Mutations in a minibinder designed against translation machinery-associated protein 16

The target was translation machinery-associated protein 16 from Digenea.

Target sequence: MKTVHPNSRKAGQVRKRLHHDQRVLRRQKQHTMRNKHLESKLQWFRDNFPKDRVYLSHNEQLALTEQYLQQFHTLPFEEPVPVAFDITNAFLKQENEEYSSCGVQVPDLTSKANVEKLLSWDGNPASMLNIRLNVLKKKKKSS

Starting binder sequence: SPNLNYYEHIFKMIRAYKEETGDYADALLDAQKLKRLLKRAIAEEGDSEEAEELLERINAMIEELEELVAEEEAEEEEEDDN

Predicted complex (target, then binder):
Amino acid sequence: MKTVHPNSRKAGQVRKRLHHDQRVLRRQKQHTMRNKHLESKLQWFRDNFPKDRVYLSHNEQLALTEQYLQQFHTLPFEEPVPVAFDITNAFLKQENEEYSSCGVQVPDLTSKANVEKLLSWDGNPASMLNIRLNVLKKKKKSS
Amino acid sequence: SPNLNYYEHIFKMIRAYKEETGDYADALLDAQKLKRLLKRAIAEEGDSEEAEELLERINAMIEELEELVAEEEAEEEEEDDN
């Protein structure tokens, strides 16, 4: 039924409910997508971990993390994108900002045991939580 | 040839969105945009076997989403007829 008069009080109440419902639905979609983003991030580190290594030093971990972040540099934002694009690009932008501020979450590559868990992971989300995360922050220029 | 990691990441996120939310119409728009962007990148940076394989996966997902959207529209019409 499309007969709500546009300037009535009832039309105003309908518009408020539509905006609220859209915000709730978007938050639920964001939560789902955040979990899948973490899964994809762990898959990247598993697949890009150097084959001749058992674990990495802290500086080597930073270098691989910077490699992860640089691959997602996109051209300047164009027109509004569909939902999954927008949410994913926001996650990638947020991770770049976190690296320069409070730190970005990546798998802990300085622990042999944790690297073994990461490298042997079959991609099953149920076992993803067994892989410990580290919070890494960009080093300040120290000289 | 283009760095496929970004496009593969977006593909995985669209697939998860489709599977977890069931919003097939939005997922279809996402997949169509991904296809256009990857084809543009191939035209600008060169083709590869890996890029063509990703295009095939994107096309398969678009076909699946088109079927799912059509099924939703058919079910809505049946409800309206009653």

All structures and effects on binding described here were computed, and none was measured in a laboratory.

The starting design served as the current lead for K12→Q, a mutation in the binder's first helix, where the lysine only grazed target S40 and Q43. With K12→Q in place, the binder was predicted to hold the target about as before, and the mutation was not kept. The glutamine still brushed target S40, and binder H9 came to rest against that serine. The lysine's charge apparently contributed little at this edge of the interface.

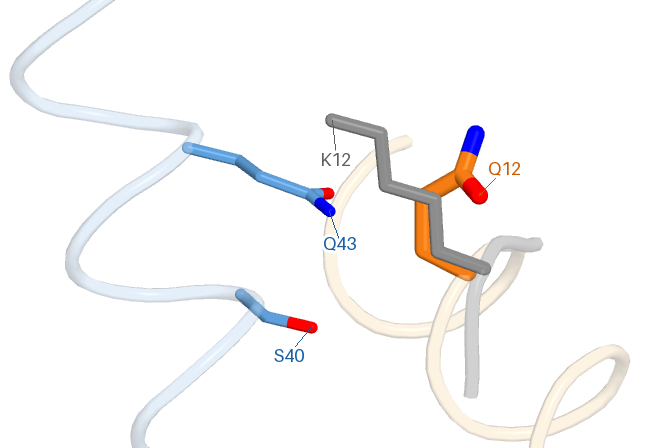
K12→Q beside target S40 and Q43, with the old side chain in gray, the new one in orange and target residues in blue. Here and below, any dashes link polar atoms that lie close in one sampled model; the text counts only contacts that most of the models share.

D23→Y altered the loop between the binder's first and second helices, where the aspartate formed a salt bridge with target K29. Predicted affinity after D23→Y stood below that of the current lead, which was retained. The variant could not be placed reliably on the target. Tyrosine has no negative charge to offer the lysine, so loss of the ion pair was a plausible cause, although the ring's bulk may also have mattered.

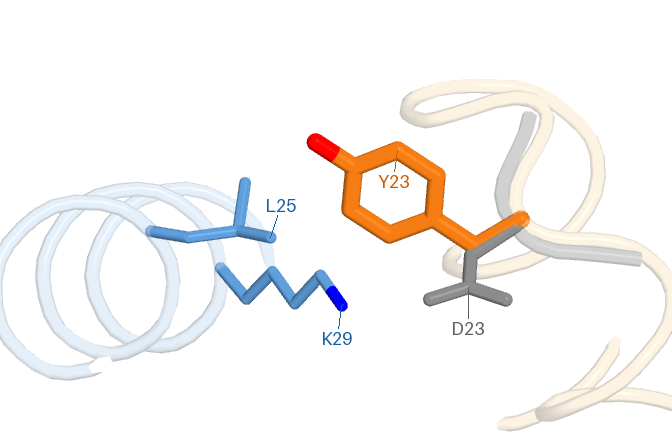
D23→Y, overlaid on the earlier design's pose, with target L25 and K29.

I10→E replaced a first-helix isoleucine that lay against target F85 and T88. The change was predicted to hurt binding severely and was discarded. No dependable bound arrangement emerged. A carboxylate is costly to remove from water, and the surface around target F85 probably offered too little to compensate for burying one.

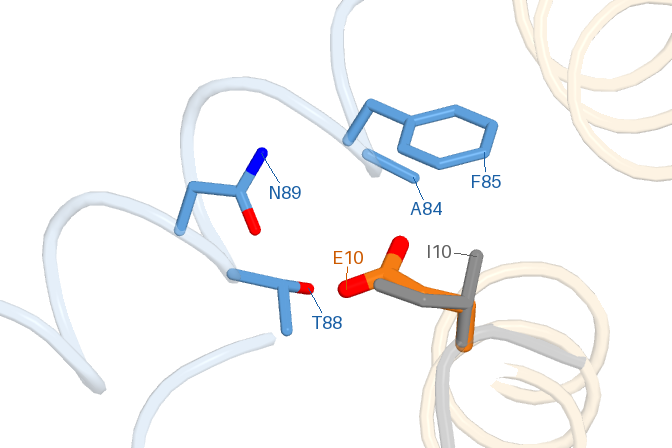
I10→E, overlaid on the earlier design's pose, with target A84, F85, T88 and N89.

In the second helix, R40→K exchanged an arginine that was salt-bridged to target E78. For this variant, modelled binding persisted essentially unchanged, and the current lead kept its arginine. The lysine, though also positive, made no lasting contact with the target. This particular salt bridge therefore seemed dispensable, as ion pairs exposed to water often are.

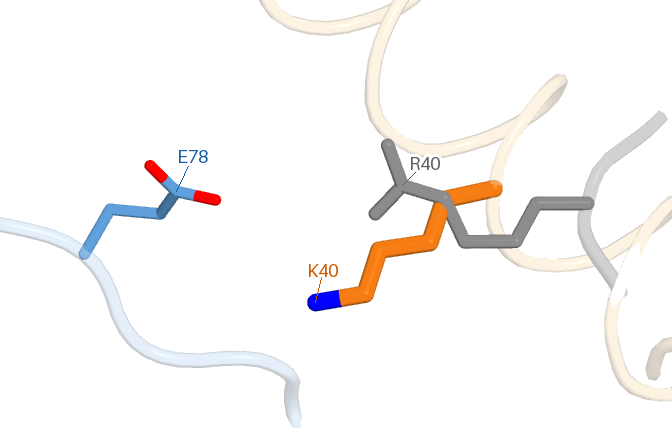
R40→K with target E78.

K12→N + D30→Y combined mutations in both helices. Binder K12 lightly touched target S40 and Q43, while binder D30 sat against target P82 and A84 and hydrogen-bonded to the backbone of V83, A84 and F85. Under this variant, interaction with the target was predicted to be disfavoured, and neither mutation was carried forward. Its position on the target was uncertain. The earlier tolerance of glutamine at position 12 made D30→Y the likelier cause, since a large ring could hardly reproduce the aspartate's close fit to the backbone, but the mutations were not tested separately.

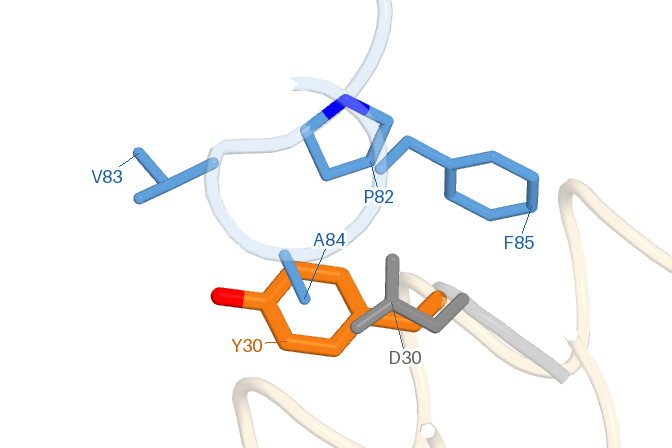
D30→Y with target P82, V83, A84 and F85.

N3→P + I10→Q changed an asparagine in the binder's N-terminal loop, which just reached target Q71, and the isoleucine lying against target F85 and T88. Taken as a whole, the variant was expected to bind more tightly than the current lead, and it took that lead's place. The proline settled against target Q71. The glutamine still lay against target F85 and T88 and added hydrogen bonds to the F85 backbone and to N89. Elsewhere, binder P2 met target P76, binder K33 met target E78, and binder R36 formed a salt bridge with that glutamate. Unlike glutamate, glutamine is uncharged and can donate hydrogen bonds, which may explain why it was accommodated. Proline may also have stiffened the loop, so the gain could not be assigned to either mutation.

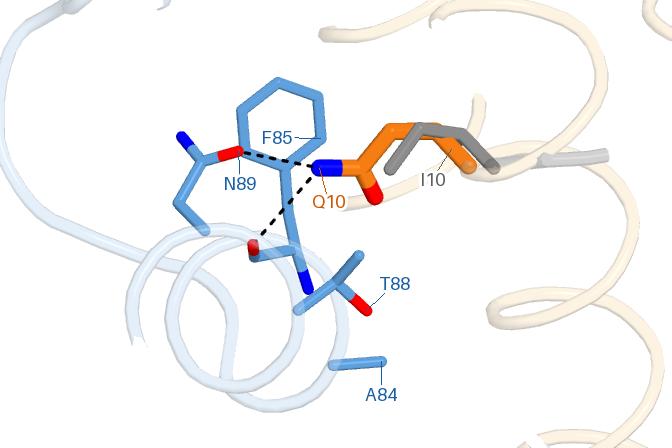
I10→Q with target A84, F85, T88 and N89.

L37→E replaced a second-helix leucine in contact with target P76, E78 and F85. With this mutation in place, the binder was predicted to hold the target far more loosely, and the current lead was retained. No trustworthy model of the complex resulted. The glutamate presumably took nonpolar cover away from target P76 and F85 while bringing a like charge close to E78.

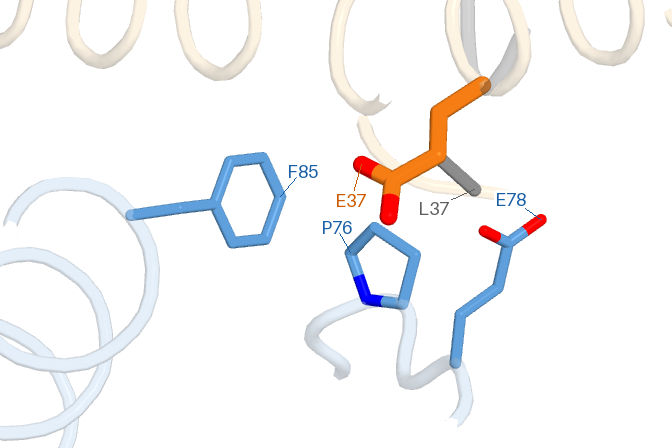
L37→E, overlaid on the earlier design's pose, with target P76, E78 and F85.

L29→W changed another leucine of the second helix, which rested on target P82. Computed affinity after L29→W stood far below that of the current lead, and the mutation was dropped. The variant had no well-defined position on the target. Tryptophan can stack favourably on proline, but here it may have been too large to fit beside the target's loop.

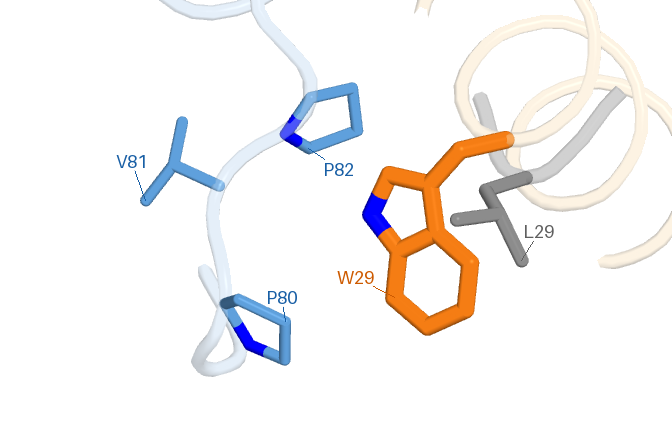
L29→W with target P80, V81 and P82.

D30→W + L34→W altered neighbouring turns of the second helix. Binder D30 touched target P82 and A84 and hydrogen-bonded to the backbone of A84 and F85, whereas binder L34 only skimmed F85. The paired change was predicted to hurt binding and was not kept. Binder W30 contacted target M33, A84, F85 and T88, and W34 lay against F85. However, position 30 no longer bonded to the target backbone, and binder Q10 lost its hydrogen bonds to target F85 and N89 along with its contact with T88. The added nonpolar surface apparently did not repay the disruption of these polar interactions, though each tryptophan's share remained unknown.

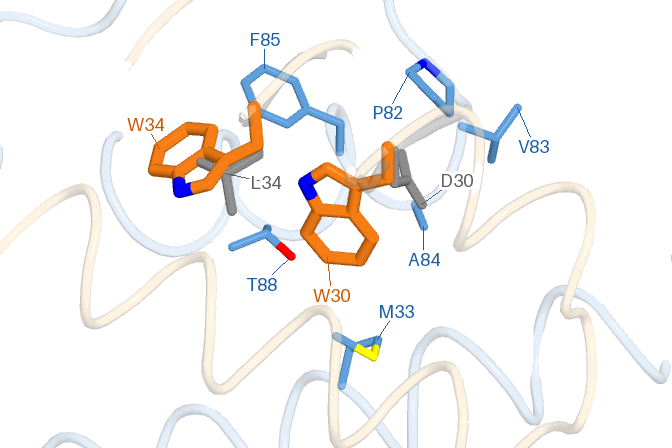
D30→W + L34→W with target M33, P82, V83, A84, F85 and T88.

Y7→K replaced a first-helix tyrosine that made only glancing contact with target P76. For this variant, predicted binding remained about the same, and the current lead was unchanged. The lysine found no stable partner on the target. Binder Y6 gained contact with target F85, while binder P2 left target P76 and binder N5 let go of target Q71. Position 7 thus seemed peripheral, and these contacts near the N-terminus appeared able to shift at little net cost.

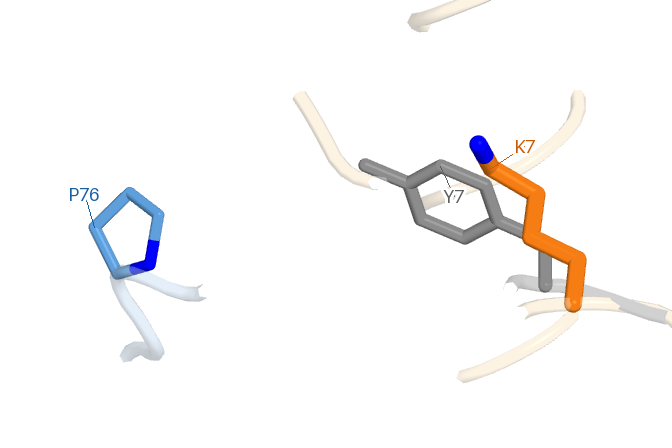
Y7→K with target P76.

Y7→L + L34→K changed binder residues that lightly touched target P76 and F85, respectively. Under this variant, modelled interaction with the target was strongly disfavoured, and both mutations were discarded. No reliable binding mode was found. Because position 7 had already tolerated losing its ring, suspicion fell mainly on the lysine, which would bring a charge next to target F85 and might also disturb the binder's own helix packing. That attribution remained an inference.

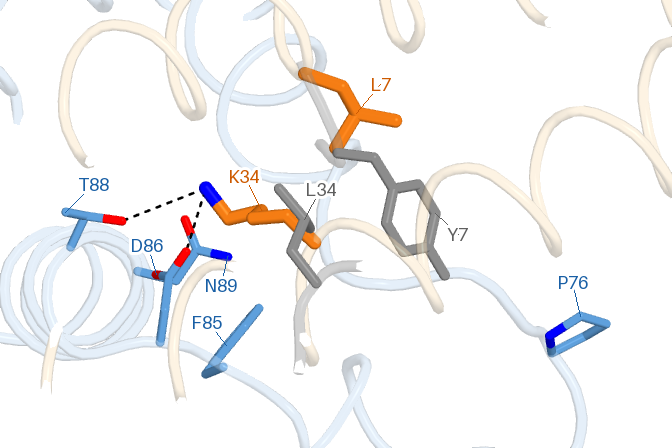
Y7→L + L34→K with target P76, F85, D86, T88 and N89.

H9→Y replaced a first-helix histidine that hydrogen-bonded to target H37 and S40 and lay against H37 and L92. Taken alone, H9→Y was predicted to bind the target much more tightly than the current lead, and the variant became the new lead. The tyrosine retained a hydrogen bond to target H37 and nestled among H37, S40, T88 and L92. Binder Q10 exchanged its bond to the target F85 backbone for one to T88, against which it no longer packed, while binder I14 reached target F85 and binder D26 reached target V83. The larger ring probably filled the space between the target's helices more completely while still supplying a polar group.

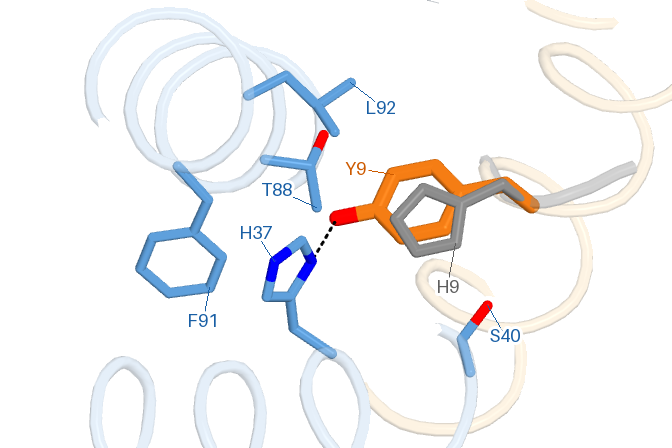
H9→Y with target H37, S40, T88, F91 and L92.

A16→I + D30→S changed a first-helix alanine lying against target K36 and the aspartate that touched target P82, A84 and F85 and bonded to the backbone of A84 and F85. With both in place, the binder was expected to hold the target more loosely, and neither was retained. The isoleucine still met target K36, and the serine preserved the backbone hydrogen bonds but, among the earlier packing partners, kept only F85. Binder P2 and Y9 gained target L75 and F72, respectively, whereas Y9 lost target S40 and binder M13 lost target H37 and F91. The branched isoleucine may have displaced the helix, or the serine may have been too small and lacked a useful charge; the variant did not distinguish these possibilities.

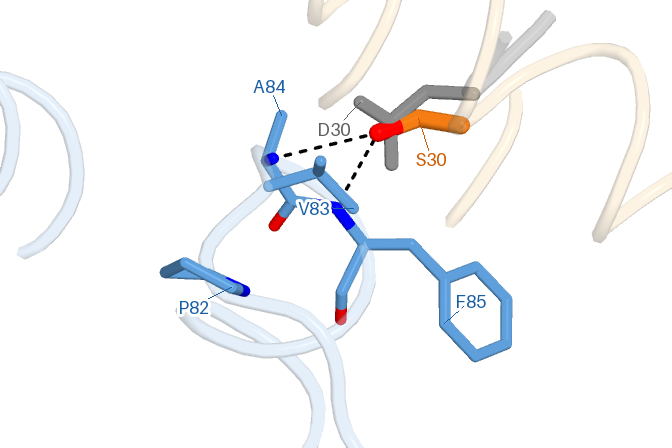
D30→S with target P82, V83, A84 and F85.

Y6→T replaced a first-helix tyrosine that sat among target F72, L75, P76 and L92 and hydrogen-bonded to N89. Predicted affinity after Y6→T stood far below that of the current lead, so the tyrosine stayed. The threonine touched target L75 and hydrogen-bonded to the backbone of Q71 and H73. Binder P3, Y9 and Q10 picked up target H73, F72 and L75, respectively, but binder P2 lost target P76, Q10 lost its bond to target N89, and Y17 lost target A84. The region seemed to have rearranged around the missing ring, with new hydrogen bonds making a poor substitute for a filled hydrophobic pocket.

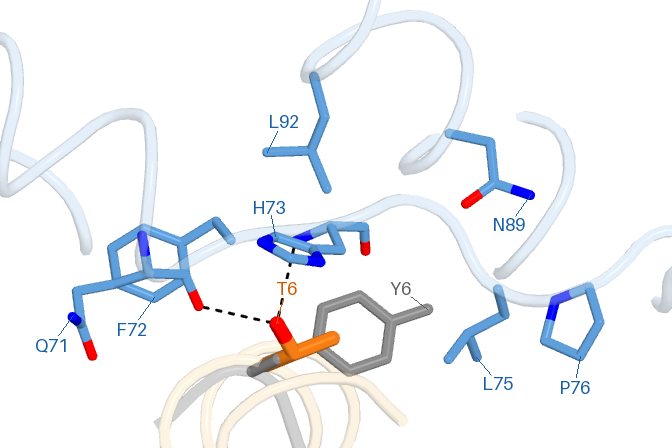
Y6→T with target Q71, F72, H73, L75, P76, N89 and L92.

K33→L changed a second-helix lysine that hydrogen-bonded to the backbone of target E78 and lay against P82 and F85. The change was predicted to help binding and was incorporated into the current lead. The leucine gave up the hydrogen bond and fitted against target E78, P82 and F85. A substantial nonpolar side chain probably suited the proline and phenylalanine better than a flexible, charged one.

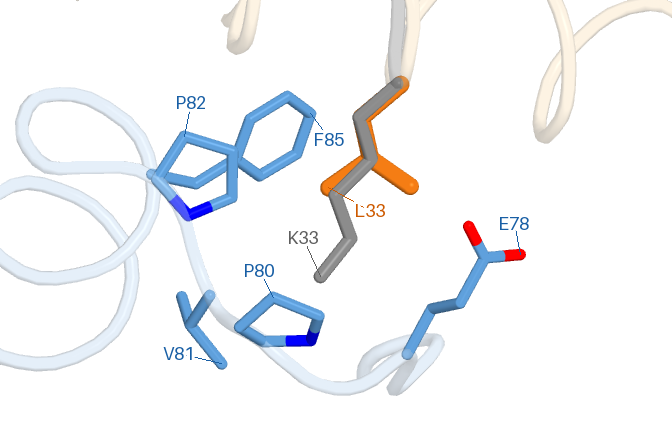
K33→L with target E78, P80, V81, P82 and F85.

L33→A then shortened the leucine lying against target E78, P82 and F85. For this variant, computed binding deteriorated, and the leucine was retained. The alanine reached the same target residues and binder L37 gained target E78, but binder L29 lost target P82 and binder M13 lost target F91. A methyl group presumably buried less surface, suggesting that leucine's advantage involved size and shape as well as the absence of charge.

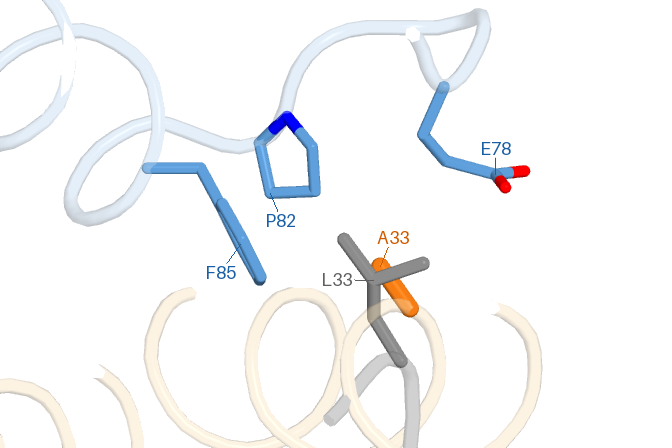
L33→A with target E78, P82 and F85.

Q10→Y replaced the first-helix glutamine that rested on target F85 and hydrogen-bonded to T88 and N89. Under this variant, interaction with the target was predicted to be strongly disfavoured, and the mutation was dropped. The tyrosine contacted target F85, T88, N89 and L92, keeping a hydrogen bond to N89 but not to T88. Binder Y6 moved from target P76 to H73 and binder Y9 gained target F72, while binder P2 and P3 lost target P76 and Q71, respectively. The ring probably crowded the site and pushed the N-terminal segment out of place. Together with the isoleucine and glutamate results, this suggested a preference for an uncharged side chain of moderate size.

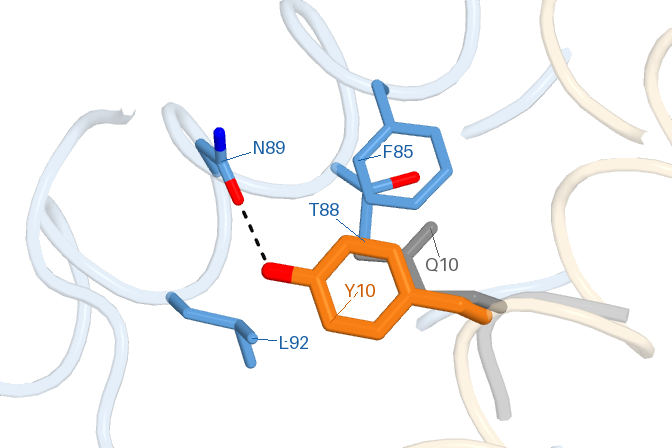
Q10→Y with target F85, T88, N89 and L92.

The best design overall carried N3→P + H9→Y + I10→Q + K33→L. It was predicted to bind far better than the starting design, and its interface was modelled with confidence.

Final binder sequence: SPPLNYYEYQFKMIRAYKEETGDYADALLDAQLLKRLLKRAIAEEGDSEEAEELLERINAMIEELEELVAEEEAEEEEEDDN

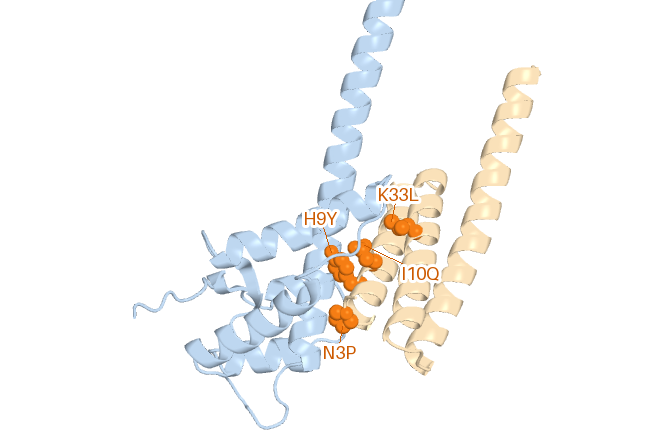
The whole final complex, with the target in pale blue, the binder in pale orange and side chains that differ from the start as orange spheres.

Overall, the predictions favoured a binder that covered this target's nonpolar patches with well-sized side chains and met the polar groups beside them. In the first helix, they favoured tyrosine at position 6 for the pocket formed by target F72, L75, P76 and L92, and tyrosine at position 9 between target H37 and L92. Position 10 was best served by a medium, uncharged residue such as glutamine, able to bond to target T88 and N89, although glutamine's benefit was seen only together with proline at position 3. Binder M13 and Y17 also made broad contact around target M33 but were never varied.

Along the second helix, the predictions favoured leucines at positions 29, 33 and 37, and probably 34, facing target P76, P82 and F85. They also supported keeping aspartate at position 23 opposite target K29 and, on evidence from paired mutations only, at position 30 against the backbone of target A84 and F85. Positions 7, 12 and 40 each tolerated a substitution without predicted gain. The changes to avoid were new charges beside target F85, large rings at binder positions 10, 23 and 29 and probably 30, and small side chains at positions 6 and 33.